# Designing a minibinder against a STAS domain-containing protein

The target is a STAS domain-containing protein from Hymenobacter.

Target sequence: MASMLDVYREILPDSYLLILTDVPNAPENEVLRRALHRAGTSGKASVWVDCSQLPKLPAAALQLLGAYYETLQHRHIHLVLCHLTDELREAIEALPGTQRPPVVATLLEAACYCRSQRGGVRRTTAIAA

Starting binder sequence: SLRDEVEEQVKKELREKGEDPSDFDIEISEAELSDDEIMFLATARKKGSKPHRILFIKVVKLN

Structure prediction before any mutation:
Amino acid sequence: MASMLDVYREILPDSYLLILTDVPNAPENEVLRRALHRAGTSGKASVWVDCSQLPKLPAAALQLLGAYYETLQHRHIHLVLCHLTDELREAIEALPGTQRPPVVATLLEAACYCRSQRGGVRRTTAIAA
Amino acid sequence: SLRDEVEEQVKKELREKGEDPSDFDIEISEAELSDDEIMFLATARKKGSKPHRILFIKVVKLN
């Protein structure tokens, strides 16, 4: 059986949305790794990961999300997960603190969360026009 | 209402992308950001398709 993880994406003005779908056997799937890399190098201030179509997340994919969250955090890029099952939420909460992405219930909450993270600090876009 | 105005704007933008809005299920949710700002998230899912979606985020400033 071929190993596939489908990752759908939508590019928003300030965000990069990844929608994960489950395929039978793809925890170490290169597709997720490449999708995260593209999202993290997109120039967007945030990456949203919608898990609404994932009944479970293999341990390798969980580790990859945690590691990428840590990398993005150092670059001031927000990574937020949403629409998690209780089981997946518990798995995320078990990650080390530096590798534990914030989890919200819905895409709307992800948008609100990321907007609130921008609003508390001066925005210096010293752009030579 | 504001929700209705947002929905019409979403349909207009779908047409600008070359889509027929009647082919989509449009779901709109909203949250108050402050006393004078409401954020709307619209998700347009094409009927009978894979889980492809088009997202629209609108922030409406109230007077």

Nothing here is measured: every structure and every change in binding is a computed prediction.

## Trial 1: L55->V

Carrying L55->V, the binder is predicted to bind better than the starting design. The start has no dependable placement on the target, whereas V55, in the binder's third strand, settles against target E10 and L12. Valine is shorter than leucine and favors strand geometry, either of which may help it fit. This variant becomes the running best.

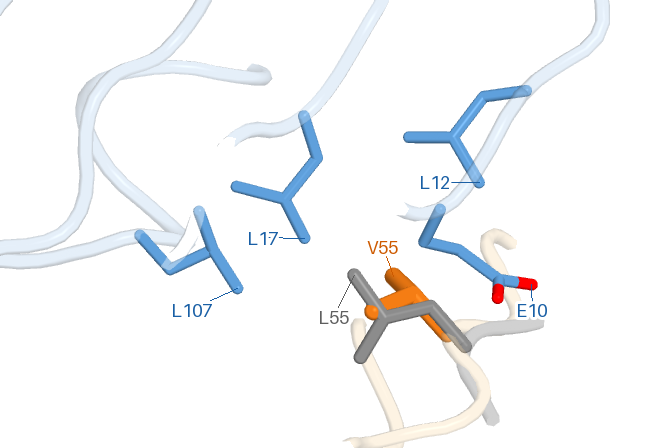
L55->V beside target E10, L12, L17 and L107, with the old side chain gray, the new one orange and target residues blue. Throughout, dashed lines are the polar contacts of just the one model drawn; the description keeps to bonds found in a majority of the models.

## Trial 2: T43->F + H52->D + R53->L

When T43->F + H52->D + R53->L is applied, binding is expected to weaken sharply. In the running best, binder H52 rests on target Y8 and hydrogen-bonds to the backbone of R9. Binder R53 lies on target I19, forms a salt bridge with D50 and hydrogen-bonds to S52. Leucine cannot supply those polar links, although the new acid, or added bulk where T43 grazes target L107, may also contribute. The variant has no reliable pose and is dropped.

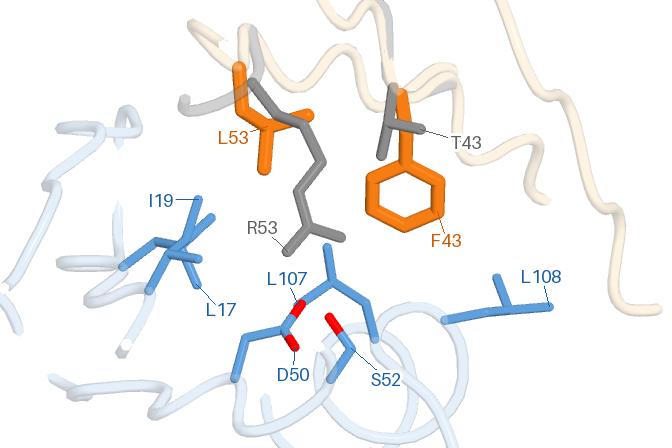
R53->L and T43->F, laid onto the earlier pose, with target I19, D50, S52 and L107.

## Trial 3: A31->E + L41->Y

With A31->E + L41->Y in place, the binder is predicted to bind far worse. Binder A31 and L41, on the first and second strands, both meet target L108, and L41 also reaches target L107. The variant cannot be placed with confidence, perhaps because a charge and a large polar ring suit these helical leucines poorly. Neither edit is kept.

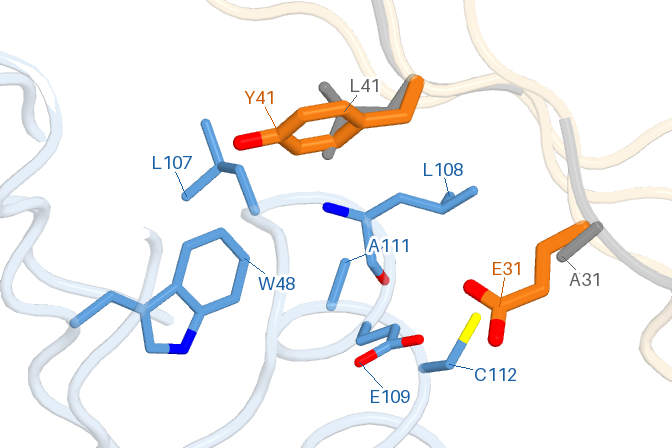
L41->Y and A31->E, overlaid on the earlier pose, near target L107 and L108.

## Trial 4: E30->R + H52->R

If we introduce E30->R + H52->R, predicted binding holds about steady. Binder position 30 only skims target L108 with either charge. R52 keeps the contact with target Y8 but loses the hydrogen bond to the R9 backbone, suggesting that this bond is dispensable here. The running best stands.

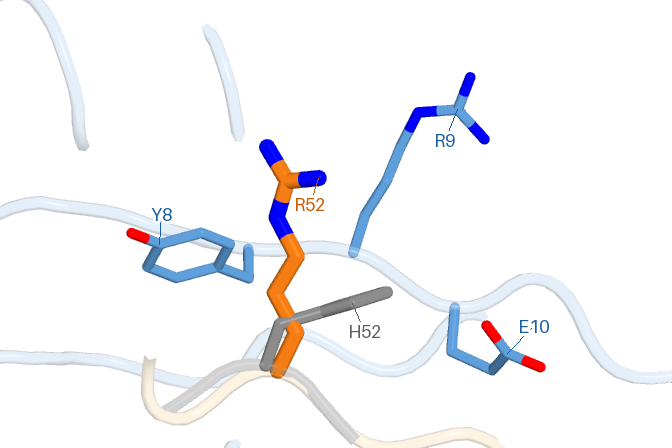
H52->R beside target Y8, R9 and E10.

## Trial 5: E37->A + L41->F

The predicted effect of E37->A + L41->F on binding is strongly negative. Alanine removes the acid that pairs with target R115, while phenylalanine puts a rigid ring where leucine fits against target L107 and L108. Either could explain why no trustworthy pose emerges, and both are discarded.

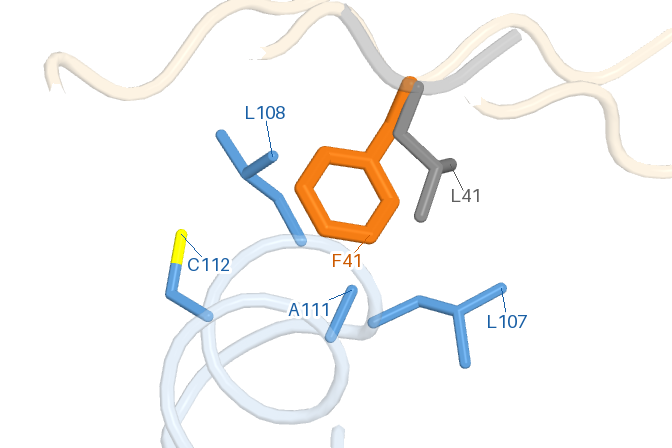
L41->F, laid onto the earlier pose, with target L107, L108, A111 and C112.

## Trial 6: M39->F

Carrying M39->F, the binder is impaired in predicted binding relative to the running best. M39, on the binder's second strand, lies against target L108 and A111; with phenylalanine, the placement becomes uncertain. This lone edit suggests that a flexible chain follows the helix surface better than a flat ring, though both are hydrophobic. M39 stays.

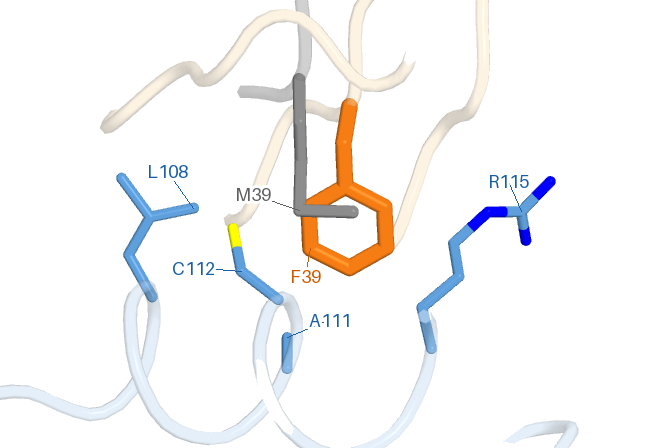
M39->F near target L108, A111, C112 and R115.

## Trial 7: A31->R + I57->R

When A31->R + I57->R is applied, modelled binding weakens greatly. Binder A31 touches target L108, and binder I57 leans on target W48. Long, charged side chains probably disrupt these nonpolar contacts, but the variant's pose is too uncertain to show how. The edits are set aside.

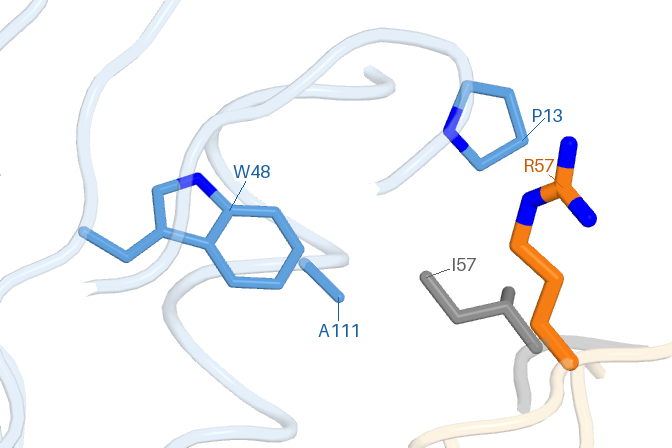
I57->R, overlaid on the earlier pose, with target P13, W48 and A111.

## Trial 8: A31->W + R53->H

With A31->W + R53->H in place, the binder is expected to bind much worse. Tryptophan may crowd the spot where alanine meets target L108. Histidine, shorter than arginine and mostly neutral, is a doubtful substitute against target I19, D50 and S52. No dependable arrangement is found, and the running best is unchanged.

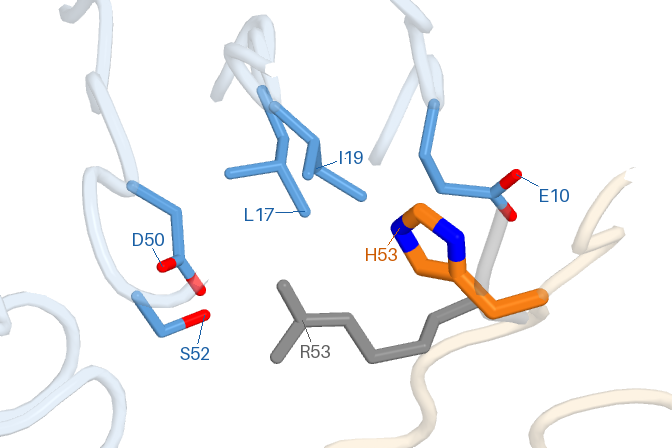
R53->H, laid onto the earlier pose, near target I19, D50 and S52.

## Trial 9: L41->K + I57->L

If we introduce L41->K + I57->L, the prediction is much looser binding. Lysine brings a charge to the position facing target L107 and L108, and leucine changes the branching of the side chain on target W48. Burying a charge seems the likelier problem, but the paired edits and unresolved pose leave that open. Neither goes forward.

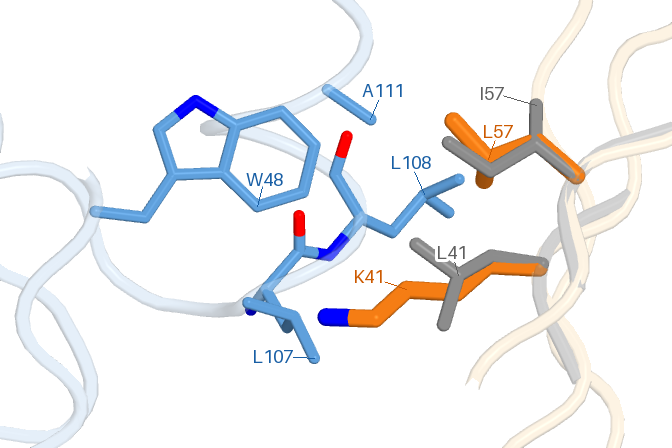
I57->L and L41->K, overlaid on the earlier pose, with target W48, L107 and L108.

## Trial 10: K17->R + E30->S

The computed effect of K17->R + E30->S on binding is positive. K17, in the binder's helix, has no lasting target contact, but R17 forms a salt bridge with target E10. Arginine's broad guanidinium group pairs well with a carboxylate, a plausible source of the gain. S30 merely brushes target L108, as glutamate does, though its contribution cannot be separated. Both edits enter the running best.

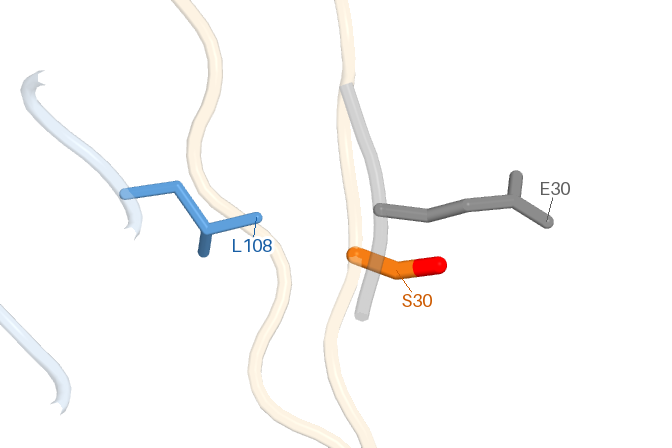
E30->S beside target L108.

## Trial 11: V10->S + L41->M

Carrying V10->S + L41->M, the binder improves on the running best in predicted binding. Binder position 10 makes no persistent target contact before or after, and M41 covers target L107 and L108 just as leucine does. The contacts do not explain the gain, although methionine may adapt more closely to the surface. Both edits are carried forward.

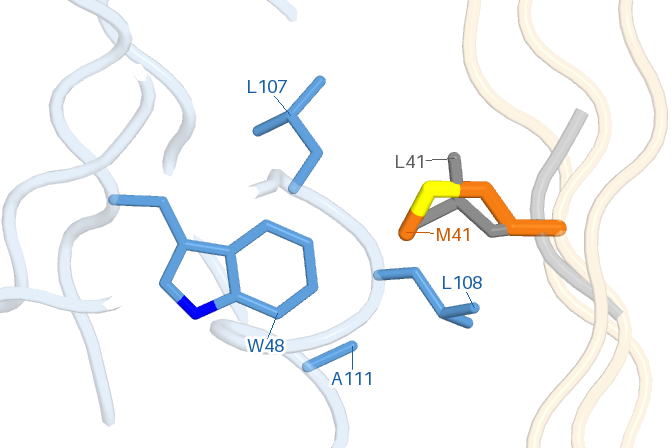
L41->M among target W48, L107, L108 and A111.

## Trial 12: S29->N + L33->E + P51->K

When S29->N + L33->E + P51->K is applied, binding is predicted to fall steeply. Binder S29 only grazes target L108, but binder L33 rests on target C112 and R115, and binder P51 nestles against target Y8, T21 and Q53. Charges replace these nonpolar side chains, and losing proline may also loosen the loop. The variant lacks a credible pose and is dropped.

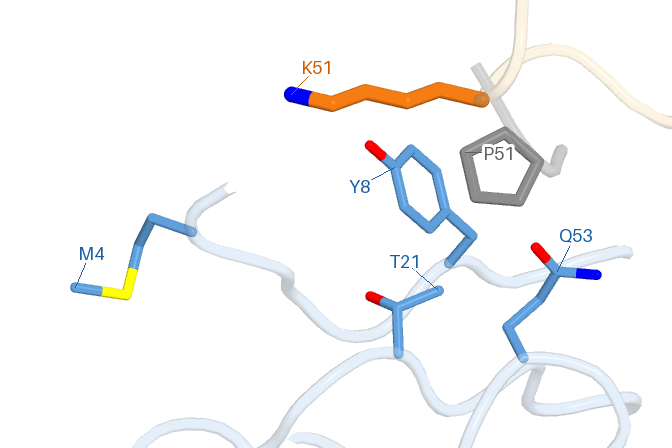
P51->K, laid onto the earlier pose, with target M4, Y8, T21 and Q53.

## Trial 13: G48->D + H52->Y + I54->R

With G48->D + H52->Y + I54->R in place, the binder is expected to bind about the same. R54 turns a glancing contact with target E10 into a salt bridge. Y52 stays on target Y8 but gives up histidine's hydrogen bonds to target R9 and E10, and binder K50 leaves Y8. Binder position 48 remains without steady contact. Gains and losses may cancel, and the edits are not adopted.

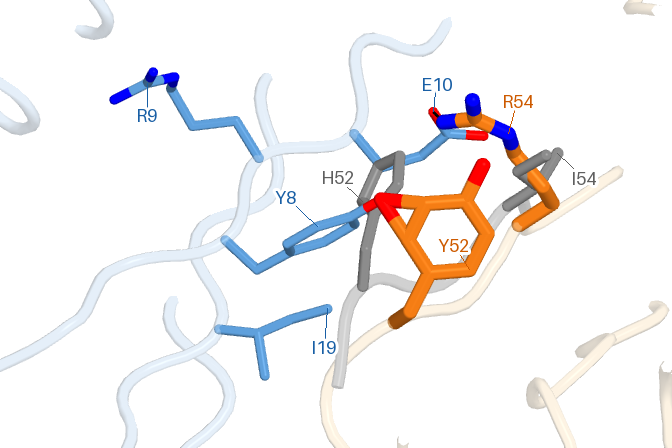
H52->Y and I54->R beside target Y8, R9, E10 and I19.

## Trial 14: R17->E + I57->V

If we introduce R17->E + I57->V, modelled binding becomes far looser. The charge reversal removes the salt bridge to target E10, and the shorter valine scarcely reaches target W48. The binder shifts, bringing its M41 against W48, while its H52 loses the hydrogen bond to the target R9 backbone. Both edits plausibly contribute, and neither is kept.

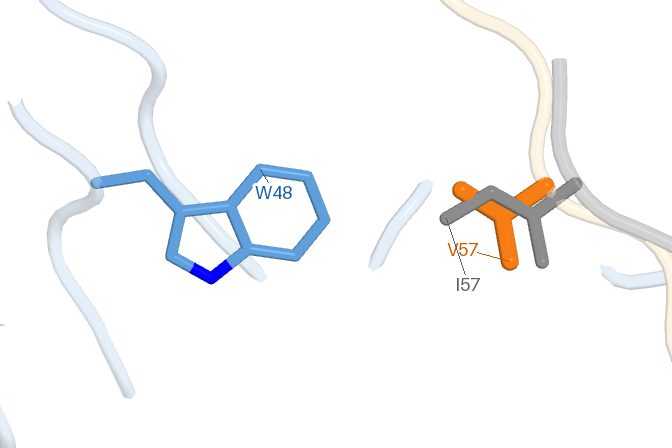
I57->V beside target W48, with the old binder laid onto the new pose.

## Trial 15: S30->L + R53->H

The predicted effect of S30->L + R53->H on binding is negative. H53 still lies on target I19, but offers D50 a hydrogen bond in place of a salt bridge and no longer bonds to S52. Binder H52 also loses its bond to the target R9 backbone. Binder position 30, previously skimming target L108, gains a backbone-to-backbone hydrogen bond with target I127, apparently too little to compensate. The running best stands.

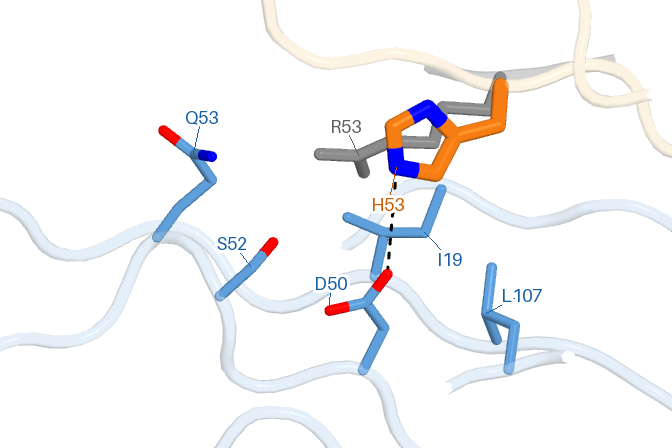
R53->H near target I19, D50, S52 and Q53.

## Trial 16: E7->R + E19->K + T43->V

Carrying E7->R + E19->K + T43->V, the binder is predicted to bind better than the running best. Valine replaces threonine's hydroxyl with a methyl group and lightly touches target L107, where T43 by now has no steady contact. Binder positions 7 and 19 make no stable target contact with either charge. So small a contact change leaves the cause unclear; longer-range electrostatics or effects on the fold could contribute. All three edits are carried forward.

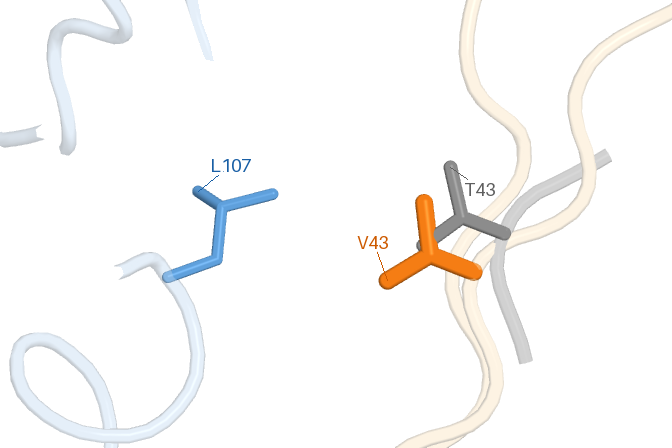
T43->V beside target L107.

## Trial 17: I54->Y + V55->Y

When I54->Y + V55->Y is applied, binding is expected to weaken severely. Binder V55 fits against target E10 and L12 and makes a backbone hydrogen bond to E10, which binder I54 only brushes. Large rings may prevent this close approach of the strands. The variant has no reliable placement and is discarded.

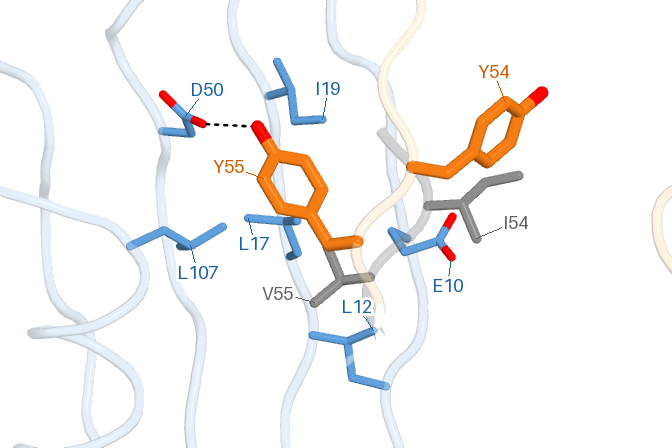
V55->Y and I54->Y near target E10, L12, L17 and I19.

## Trial 18: V43->I

With V43->I in place, predicted binding is essentially unchanged. The longer isoleucine makes fuller contact with target L107, and binder E37 regains a salt bridge with target R115. These added contacts bring no clear benefit, so V43 stays.

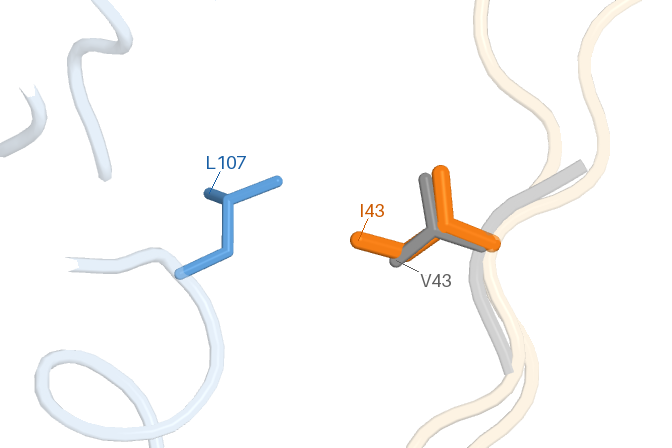
V43->I beside target L107.

## Trial 19: H52->Y

If we introduce H52->Y alone, the prediction is looser binding. Both rings rest on target Y8, and binder E37 gains a salt bridge with target R115, so the contacts do not account for the decline. The same edit is tolerated in trial 13, where its companions or the different background may mask a cost. H52 is retained.

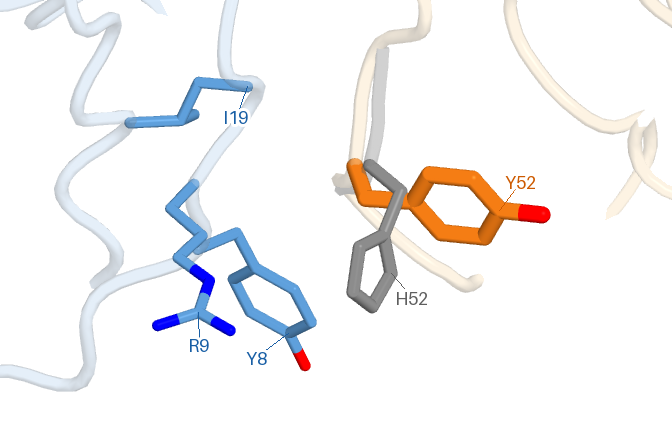
H52->Y beside target Y8, R9 and I19.

## The final design

The overall best is the design from trial 16, carrying E7->R + V10->S + K17->R + E19->K + E30->S + L41->M + T43->V + L55->V. It is predicted to bind far better than the start, with a confidently modelled interface.

Final binder sequence: SLRDEVREQSKKELRERGKDPSDFDIEISSAELSDDEIMFMAVARKKGSKPHRIVFIKVVKLN

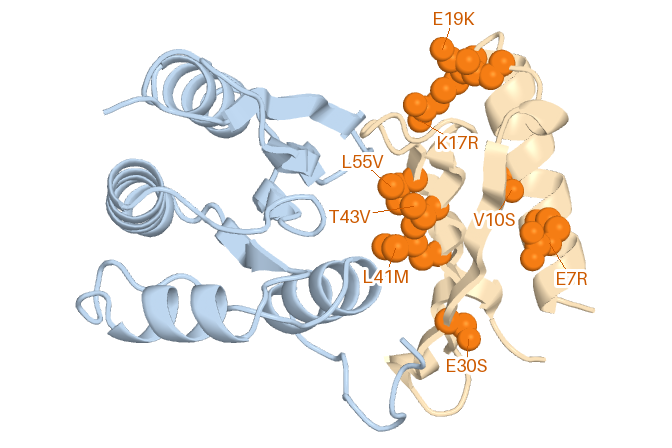
The final complex, with the target pale blue, the binder pale orange and side chains that differ from the start as orange spheres.

## What this target wants from a binder

Along the target's strands, the predictions favor compact, beta-branched nonpolar residues: binder V55 against target E10 and L12, and binder I57 against target L12 and W48. Valine's advantage over leucine at 55 is isolated by a single edit, whereas support for I57 comes from combinations. In the adjoining binder loop, they favor P51 against target Y8 and T21, and histidine over tyrosine at 52, also against Y8.

On the target's helical surface, formed by L107, L108, A111 and R115, they favor small or flexible nonpolar side chains: binder A31, L33, M39 and M41. Valine and isoleucine serve about equally at binder position 43. Binder E32 adds a hydrogen bond to target T125, though no trial tests it.

At the target's acids, they favor arginine, with binder R17 pairing with target E10, and binder R53 engaging target D50, S52 and I19.

The predictions argue against aromatic rings at binder positions 31, 39, 41 and 55, charges at 31, 33, 41, 51 and 57, and the loss of either interface arginine. Except for M39->F, these warnings rest on combined edits and are correspondingly tentative. An extra contact does not by itself improve predicted binding; matching the size and polarity of each side chain to its site appears to matter more.